Shaping a nanobody against a bacterial DUF192 protein

A phenylalanine sits in a loop of the target, a bacterial DUF192 domain-containing protein, with a second phenylalanine beside it and strands bearing aliphatic and basic side chains nearby. The structures and outcomes described here are all computational predictions, evaluated where the two proteins meet, and none is measured.

Target sequence: MRMARAVHLKTGEVFADQVGVATTFYQRTRGLLGRSAVKNGEGLYIPRCKSIHTFFMRFPIDILFLDKDHGVTRMIPCLVPFRIAVGPWPTCSVLELQCGTLGEGRFDMGDTISFLP

Starting nanobody: QVQLVESGGGSVQAGGSLRLSCAASGKTFSIFAYGWFRQAPGKEREGVAALIVSSGSTYYADSVKGRFTVSLDNAKNTVYLQMNSLKPEDTALYYCAAVDLETVLTKPQAEFKYWGQGTQVTVSA

Structure prediction before any mutation:
Amino acid sequence: MRMARAVHLKTGEVFADQVGVATTFYQRTRGLLGRSAVKNGEGLYIPRCKSIHTFFMRFPIDILFLDKDHGVTRMIPCLVPFRIAVGPWPTCSVLELQCGTLGEGRFDMGDTISFLP
Amino acid sequence: QVQLVESGGGSVQAGGSLRLSCAASGKTFSIFAYGWFRQAPGKEREGVAALIVSSGSTYYADSVKGRFTVSLDNAKNTVYLQMNSLKPEDTALYYCAAVDLETVLTKPQAEFKYWGQGTQVTVSA
């Protein structure tokens, strides 16, 4: 699986340095399912994705919904198991992160996320 | 706007099979996902299976994988839970649940909204 570093463009902060890029149908469909935890700095970027669910997950996750320019369209801190979340138009990708990564006031709507190798 | 009615519960010996049905009525075109849940006496309600209508994708609790199958008949607006190799631990009141697209699009963390009254499944040793 290809890995990337997620950067909060406005501040220059690398807020997740082990982000998997889910490009296959299997990777995109499975997401973080079957994992026992997401470690600090880990995440999953899912391109061409407007919705996610946490059915049968065992831990909460933080969610950033992103538009085509990787601008934040919605933030969901600590999405608990057995929930469904959908990004508003014009969402076209999702970044899943360790619960707590978004923090209070750490990101604003419309902030741009950059992905570096 | 959606009503769910479960049927097909009953008593069966361990190792047996049952098929539960959940008939949906009302604004069924708007349903995004169905779920099956169960609650045994003295325990919290737990998820058993889920189905996403648009993709047909299915998901299962570890305790039922390989034994239970959820499916949907779109023509009848009926979701099924085929339960094979039943164990006494499967004894519970089984609920059908659904969530509609409007809820999914408008709530930050959508959860199942519509619930049936349940059907009892009893598995004797």
């Amino acid at each position: 699986m290809r890995m990337a570093r997620a950067v909060h463009l406005k501040t220059g902060e690398v807020f997740a340095d082990q982000v998997g890029v889910a490009t296959t149908f299997y990777q995109r469909t499975r997401g973080l399912l079957g994992r026992s935890a997401v470690k600090n700095g880990e995440g999953l970027y899912i391109p061409r994705c407007k919705s996610i669910h946490t059915f049968f997950m065992r831990f909460p996750i933080d969610i950033l919904f992103l538009d085509k320019d990787h601008g934040v369209t919605r933030m969901i801190p600590c999405l608990v198991p057995f929930r469904i979340a959908v990004g508003p138009w014009p969402t076209c990708s999702v970044l899943e992160l360790q619960c707590g990564t978004l923090g209070e006031g750490r990101f604003d709507m419309g902030d741009t996320i950059s992905f570096l190798p | 706007q959606v009503q769910l009615v479960e049927s097909g519960g009953g008593s069966v010996q361990a190792g047996g099979s049952l098929r539960l049905s959940c008939a949906a009525s009302g604004k069924t075109f708007s349903i995004f996902a169905y779920g099956w849940f169960r609650q045994a006496p003295g325990k919290e309600r737990e998820g058993v299976a889920a189905l996403i209508v648009s993709s047909g994708s299915t998901y299962y609790a570890d305790s039922v994988k390989g034994r239970f199958t959820v499916s949907l008949d779109n023509a009848k607006n009926t979701v099924y839970l085929q339960m094979n190799s039943l164990k006494p631990e499967d004894t519970a009141l089984y609920y059908c649940a659904a969530v509609d697209l409007e809820t999914v699009l408008t709530k930050p963390q959508a959860e199942f909204k519509y619930w049936g009254q349940g059907t009892q499944v009893t598995v004797s040793a």

Numbering runs sequentially along each chain, without an antibody scheme. Every replacement is in the nanobody, and each variant is compared with the reference, the best design so far. The first reference is the starting nanobody, which has no reliable predicted placement on the target.

Tyr59Lys + Leu105Tyr, in CDR2 and CDR3, scores below the reference. One aromatic ring gives way to a positive charge and another is added, but neither design docks convincingly, so contacts cannot explain the drop.

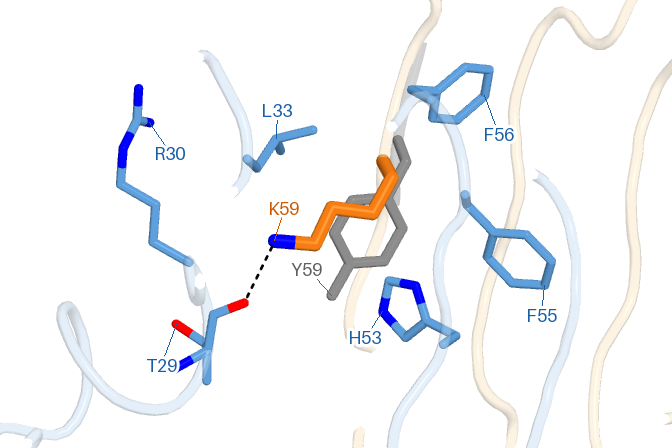
Tyr59Lys near target His53, Phe55 and Phe56, with the old side chain gray, the new one orange and target residues blue. Here and below, any dashes link polar atoms that lie close in one sampled model; the discussion ignores those that don't recur across predictions.

Phe32Tyr + Ala110Val, in CDR1 and CDR3, leaves predicted affinity about the same. The added hydroxyl and branched side chain bring no settled binding position, and the starting design stays.

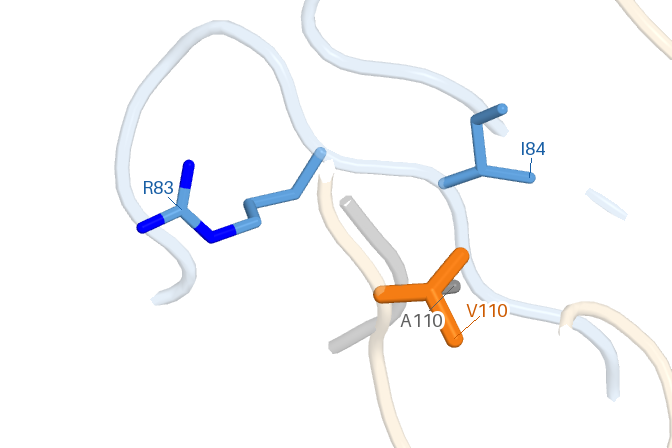
Ala110Val beside target Arg83 and Ile84.

Pro108Val, in CDR3, weakens predicted binding and is dropped. Proline restricts the backbone, so losing it may loosen the loop, though the placement is too uncertain to tell.

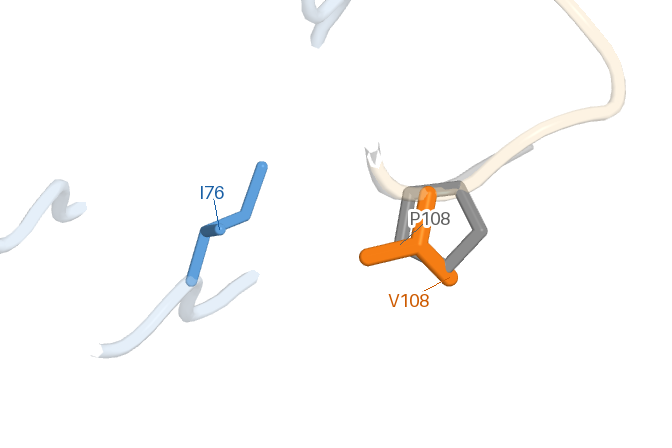
Pro108Val beside target Ile76.

Phe32Tyr + Tyr59Phe increases predicted affinity and becomes the reference. A credible complex now appears: Tyr32 rests against the target's Ile84, while Phe59 lies among target Leu33, His53, Phe55 and Phe56. A ring without a hydroxyl plausibly suits this largely nonpolar patch, but neither replacement is tested alone.

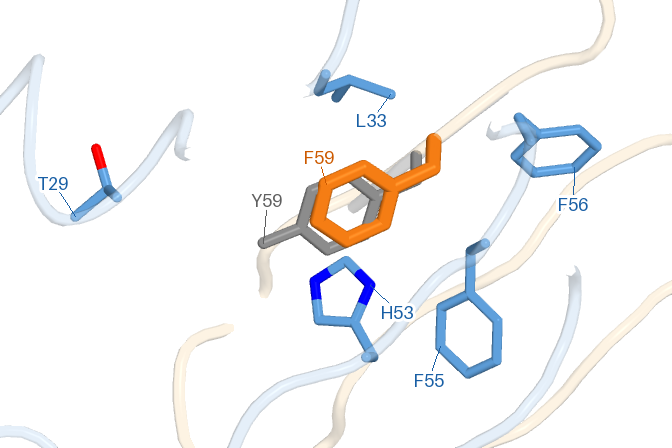
Tyr59Phe among target Leu33, His53, Phe55 and Phe56.

With Val104Trp + Glu111Asp, both in CDR3, predicted affinity falls sharply, and the pair is discarded. In the reference, Val104 touches the target's Ile84 and Val86, and Glu111 forms a salt bridge with its Arg83. The variant no longer docks reliably. Tryptophan may be too bulky, aspartate too short, or both.

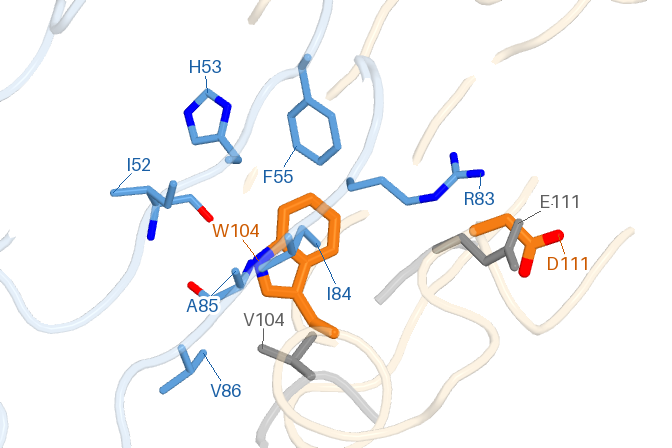
Val104Trp + Glu111Asp laid onto the earlier design's pose, near target Arg83, Ile84 and Val86.

Ile52Met, in CDR2, scores level with the reference, which stays. Both side chains lean on the target's Phe55, so a flexible nonpolar chain seems to serve as well as a branched one.

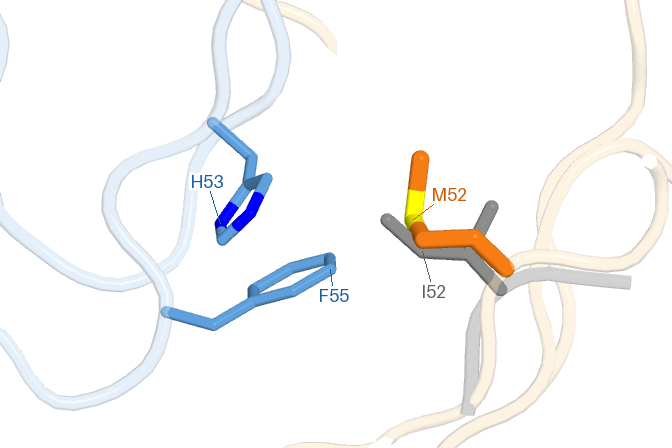
Ile52Met beside target His53 and Phe55.

Ala50Val, also in CDR2, is predicted to stabilize the complex and is carried forward. Alanine touches only the target's Phe55, whereas valine also reaches Phe56, probably filling space against the rings. Elsewhere, framework Phe37 meets target Phe82. The gain comes even though the nanobody's Lys65 nears the like-charged target Arg30, Val104 loses target Val86, and Gln109 loses a hydrogen bond to the backbone of target Val80.

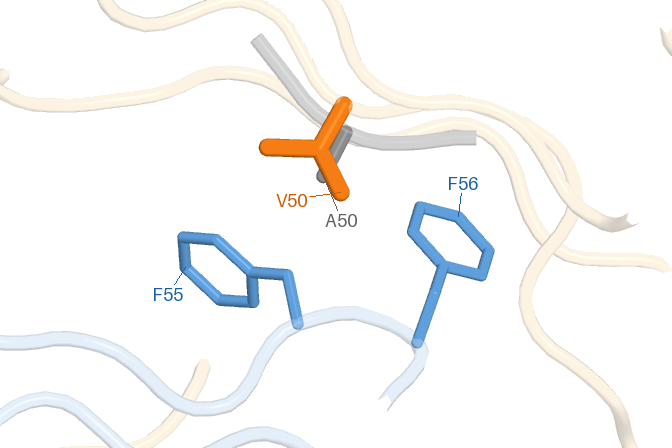
Ala50Val beside target Phe55 and Phe56.

Phe59Tyr + Pro108Glu makes no appreciable difference to predicted binding and is not kept. Tyr59 retains the ring's contacts and adds a hydrogen bond to the target's His53. Pro108 only grazes the target, while Glu108 lies against target Arg74 with a backbone hydrogen bond. New polar bonds need not help, perhaps because forming them means giving up water.

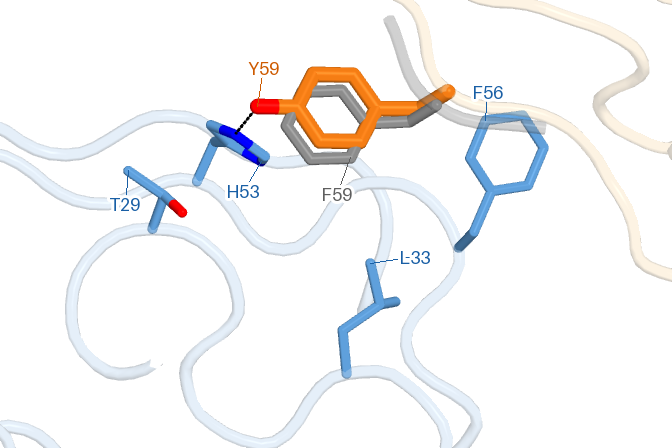
Phe59Tyr among target Leu33, His53 and Phe56.

Gln109Trp, in CDR3, strengthens predicted binding and gives a new reference. Both residues contact the target's Ile76, Leu79 and Arg83, but the broad indole ring probably covers this surface better than a polar amide does. Lys65 also moves away from target Arg30, which may contribute.

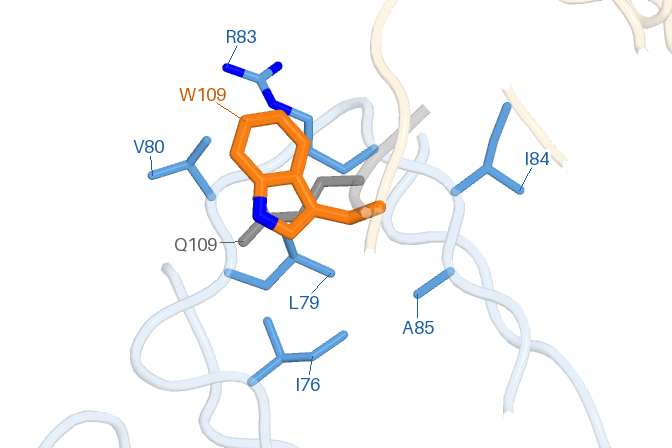
Gln109Trp among target Ile76, Leu79 and Arg83.

Ile52Gly leaves predicted affinity essentially unchanged, and isoleucine stays. Glycine gives up the contact with the target's Phe55 at no evident cost. Together with the methionine result, this suggests that position 52 touches the target without contributing much.

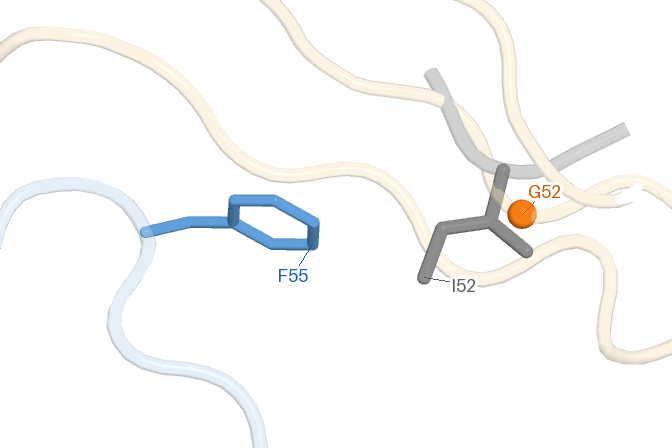
Ile52Gly beside target Phe55.

Val99Ile + Lys113Ala, both in CDR3, scores above the reference and replaces it. Val99 only brushes the target's Ile84, while the longer Ile99 sits against both Ile84 and Phe55. Nanobody Phe112 gains target Phe82, and Val104 slips off target Ile84. Neither residue at 113 makes a lasting contact, so better filling at 99 is the likelier cause, though it is not isolated.

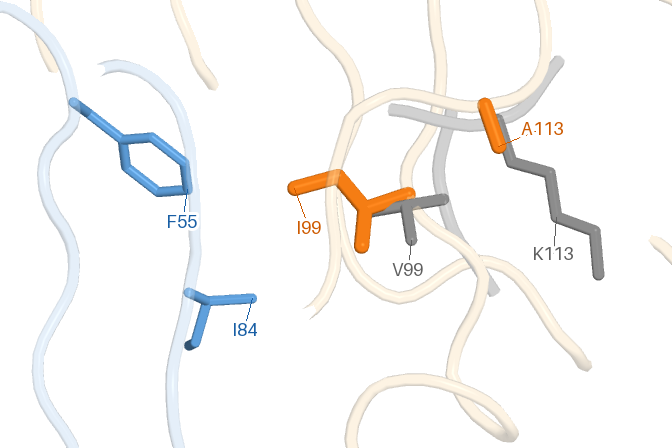
Val99Ile beside target Phe55 and Ile84.

Pro108Gln + Ala110Asp is predicted to destabilize the complex greatly and is set aside. Gln108 gains a backbone hydrogen bond to the target's Arg74 but loses the contact that proline now makes with Ile76. Position 110 keeps its backbone hydrogen bond to target Ile84. Elsewhere, Val50, Phe59 and Trp109 lose target Phe82, Phe55 and Ile76 respectively, suggesting that the disturbance spreads across the interface.

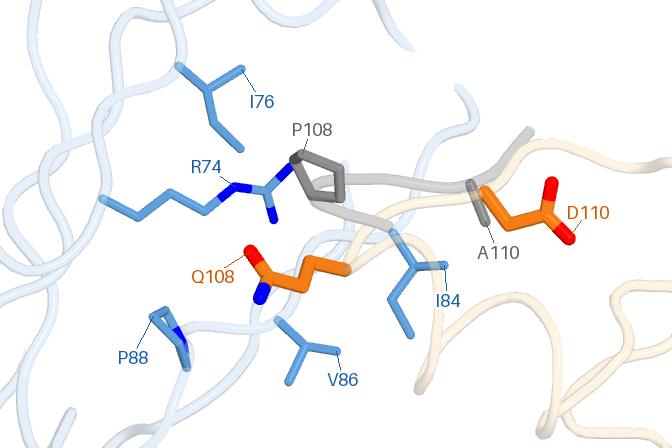
Pro108Gln + Ala110Asp near target Arg74, Ile76, Ile84 and Val86.

Pro108Gln alone decreases predicted affinity, so proline stays. Glutamine still touches the target's Arg74 and Ile76, but a hydrogen bond to the Met75 backbone replaces proline's backbone pairing with target Val86, and Val50 again loses target Phe82. The drop is milder than the pair's, which suggests that Asp110 adds harm of its own.

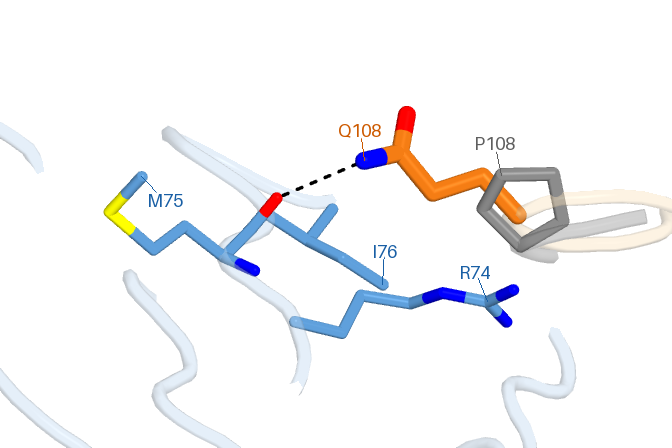
Pro108Gln beside target Arg74, Met75 and Ile76.

For Val50Ala + Ala110Gly, predicted binding is much weaker, and the reference stands. Val50 by now touches the target's Phe55, Phe56 and Phe82, of which alanine keeps only Phe55. Gly110 preserves the backbone bond to target Ile84, while Pro108 loses target Arg74. Either lost packing or a looser loop could be responsible.

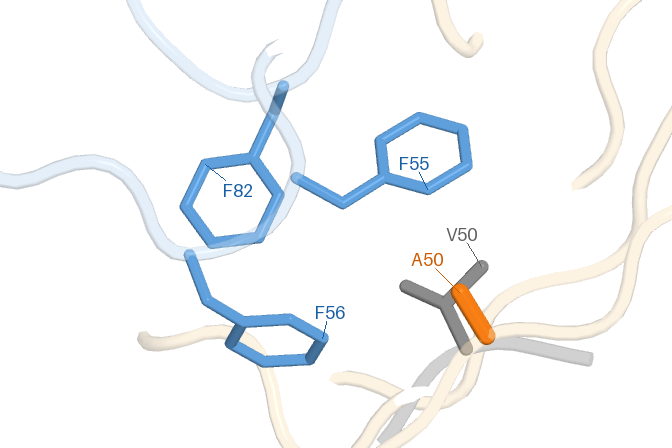
Val50Ala among target Phe55, Phe56 and Phe82.

Val50Ala by itself scores far below the reference and is also dropped. Alanine here reaches the target's Phe55 and Phe56 but not Phe82. This replacement alone is enough for a large loss, probably because a methyl group underfills the space among the rings.

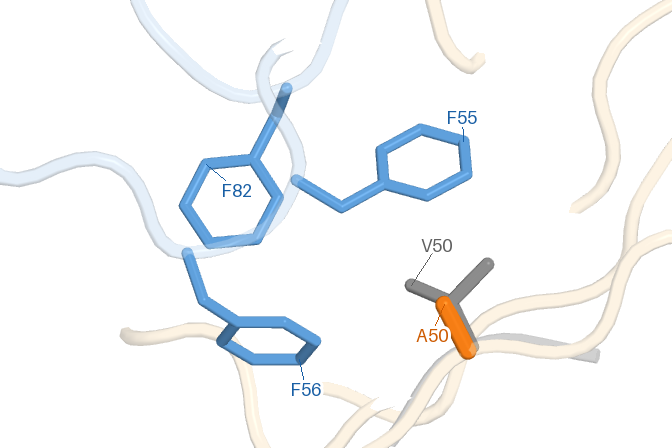
Val50Ala near target Phe55, Phe56 and Phe82.

Trp109Glu + Ala110Val lowers predicted affinity steeply and is not carried forward. Glu109 keeps the target's Ile76 and Leu79 but loses tryptophan's contacts with Arg83 and Ala85. Val110 holds the backbone bond to target Ile84, and Val50 loses target Phe82. A carboxylate probably suits these nonpolar neighbors poorly, though valine may share the blame.

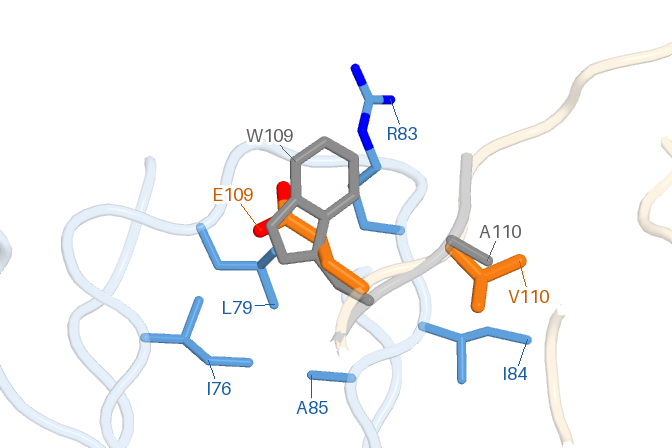
Trp109Glu + Ala110Val near target Ile76, Leu79, Arg83, Ile84 and Ala85.

Tyr32Phe + Glu111Arg is predicted to stabilize the complex and becomes the reference. Phe32 rests on the target's Ile84 as tyrosine does, and Val104 regains that same residue. Arg111 lies against target Arg83, giving up the salt bridge. Arginines can stack despite their like charges, but the contacts do not clearly explain the gain, and neither replacement can be credited alone.

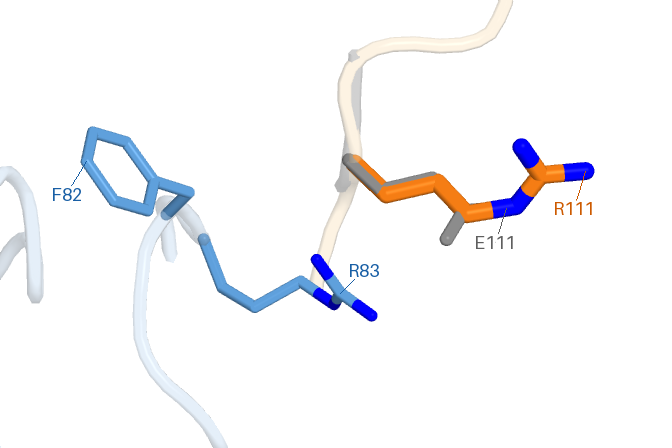
Glu111Arg beside target Phe82 and Arg83.

Phe112Ile, in CDR3, makes predicted binding far weaker and is rejected. Phe112 contacts the target's Phe55 and Phe82, and with isoleucine no dependable complex is predicted. Being nonpolar is apparently not enough here: the ring's size and flat shape seem to matter.

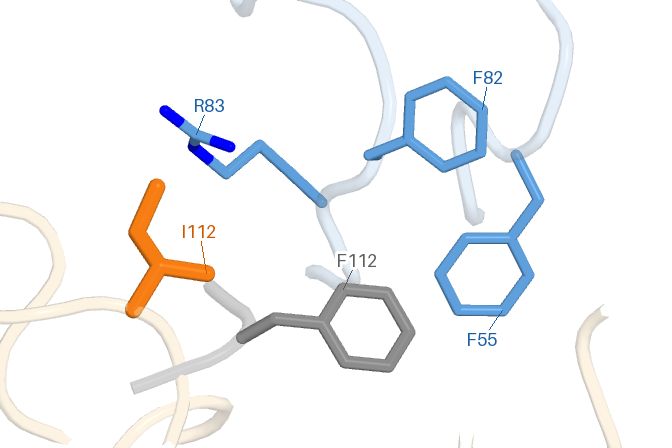
Phe112Ile laid onto the earlier design's pose, near target Phe55, Phe82 and Arg83.

The best design is therefore the reference set by Tyr32Phe + Glu111Arg. It differs from the start by Ala50Val + Tyr59Phe + Val99Ile + Gln109Trp + Glu111Arg + Lys113Ala, with position 32 back at phenylalanine. It scores far above the start, and its interface is predicted with confidence.

Final nanobody: QVQLVESGGGSVQAGGSLRLSCAASGKTFSIFAYGWFRQAPGKEREGVAVLIVSSGSTFYADSVKGRFTVSLDNAKNTVYLQMNSLKPEDTALYYCAAIDLETVLTKPWARFAYWGQGTQVTVSA

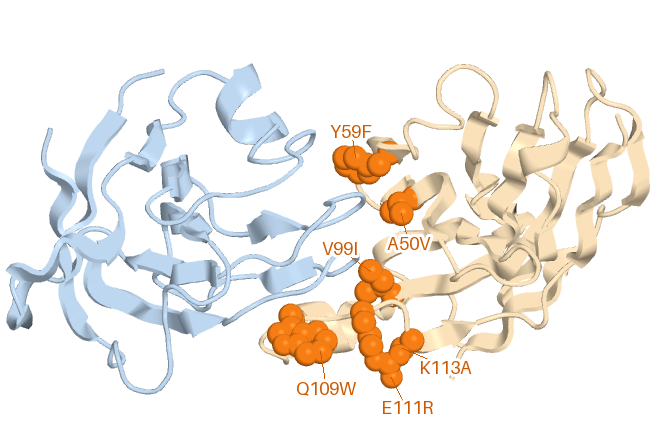
The whole final complex, with the target pale blue, the nanobody pale orange and side chains that differ from the start as orange spheres.

The predictions favor a binder that fits nonpolar side chains closely around the target's Phe55, Phe56 and Phe82. The clearest preferences on the nanobody are valine over alanine at 50, phenylalanine over isoleucine at 112, and tryptophan over glutamine at 109, where it covers target Ile76, Leu79, Arg83 and Ala85. Evidence from paired replacements also supports an aromatic ring at 59 and isoleucine at 99.

The target's Ile84 is met by the nanobody's Phe32, Ile99 and Val104, and by the backbone of Ala110. No replacement tried improves on proline at 108 or alanine at 110. Position 52 is forgiving, and the salt bridge from 111 appears dispensable. The predictions argue against shrinking 50, removing the rings at 109 or 112, combining a bulky 104 with a shortened 111, and trading close packing for extra hydrogen bonds.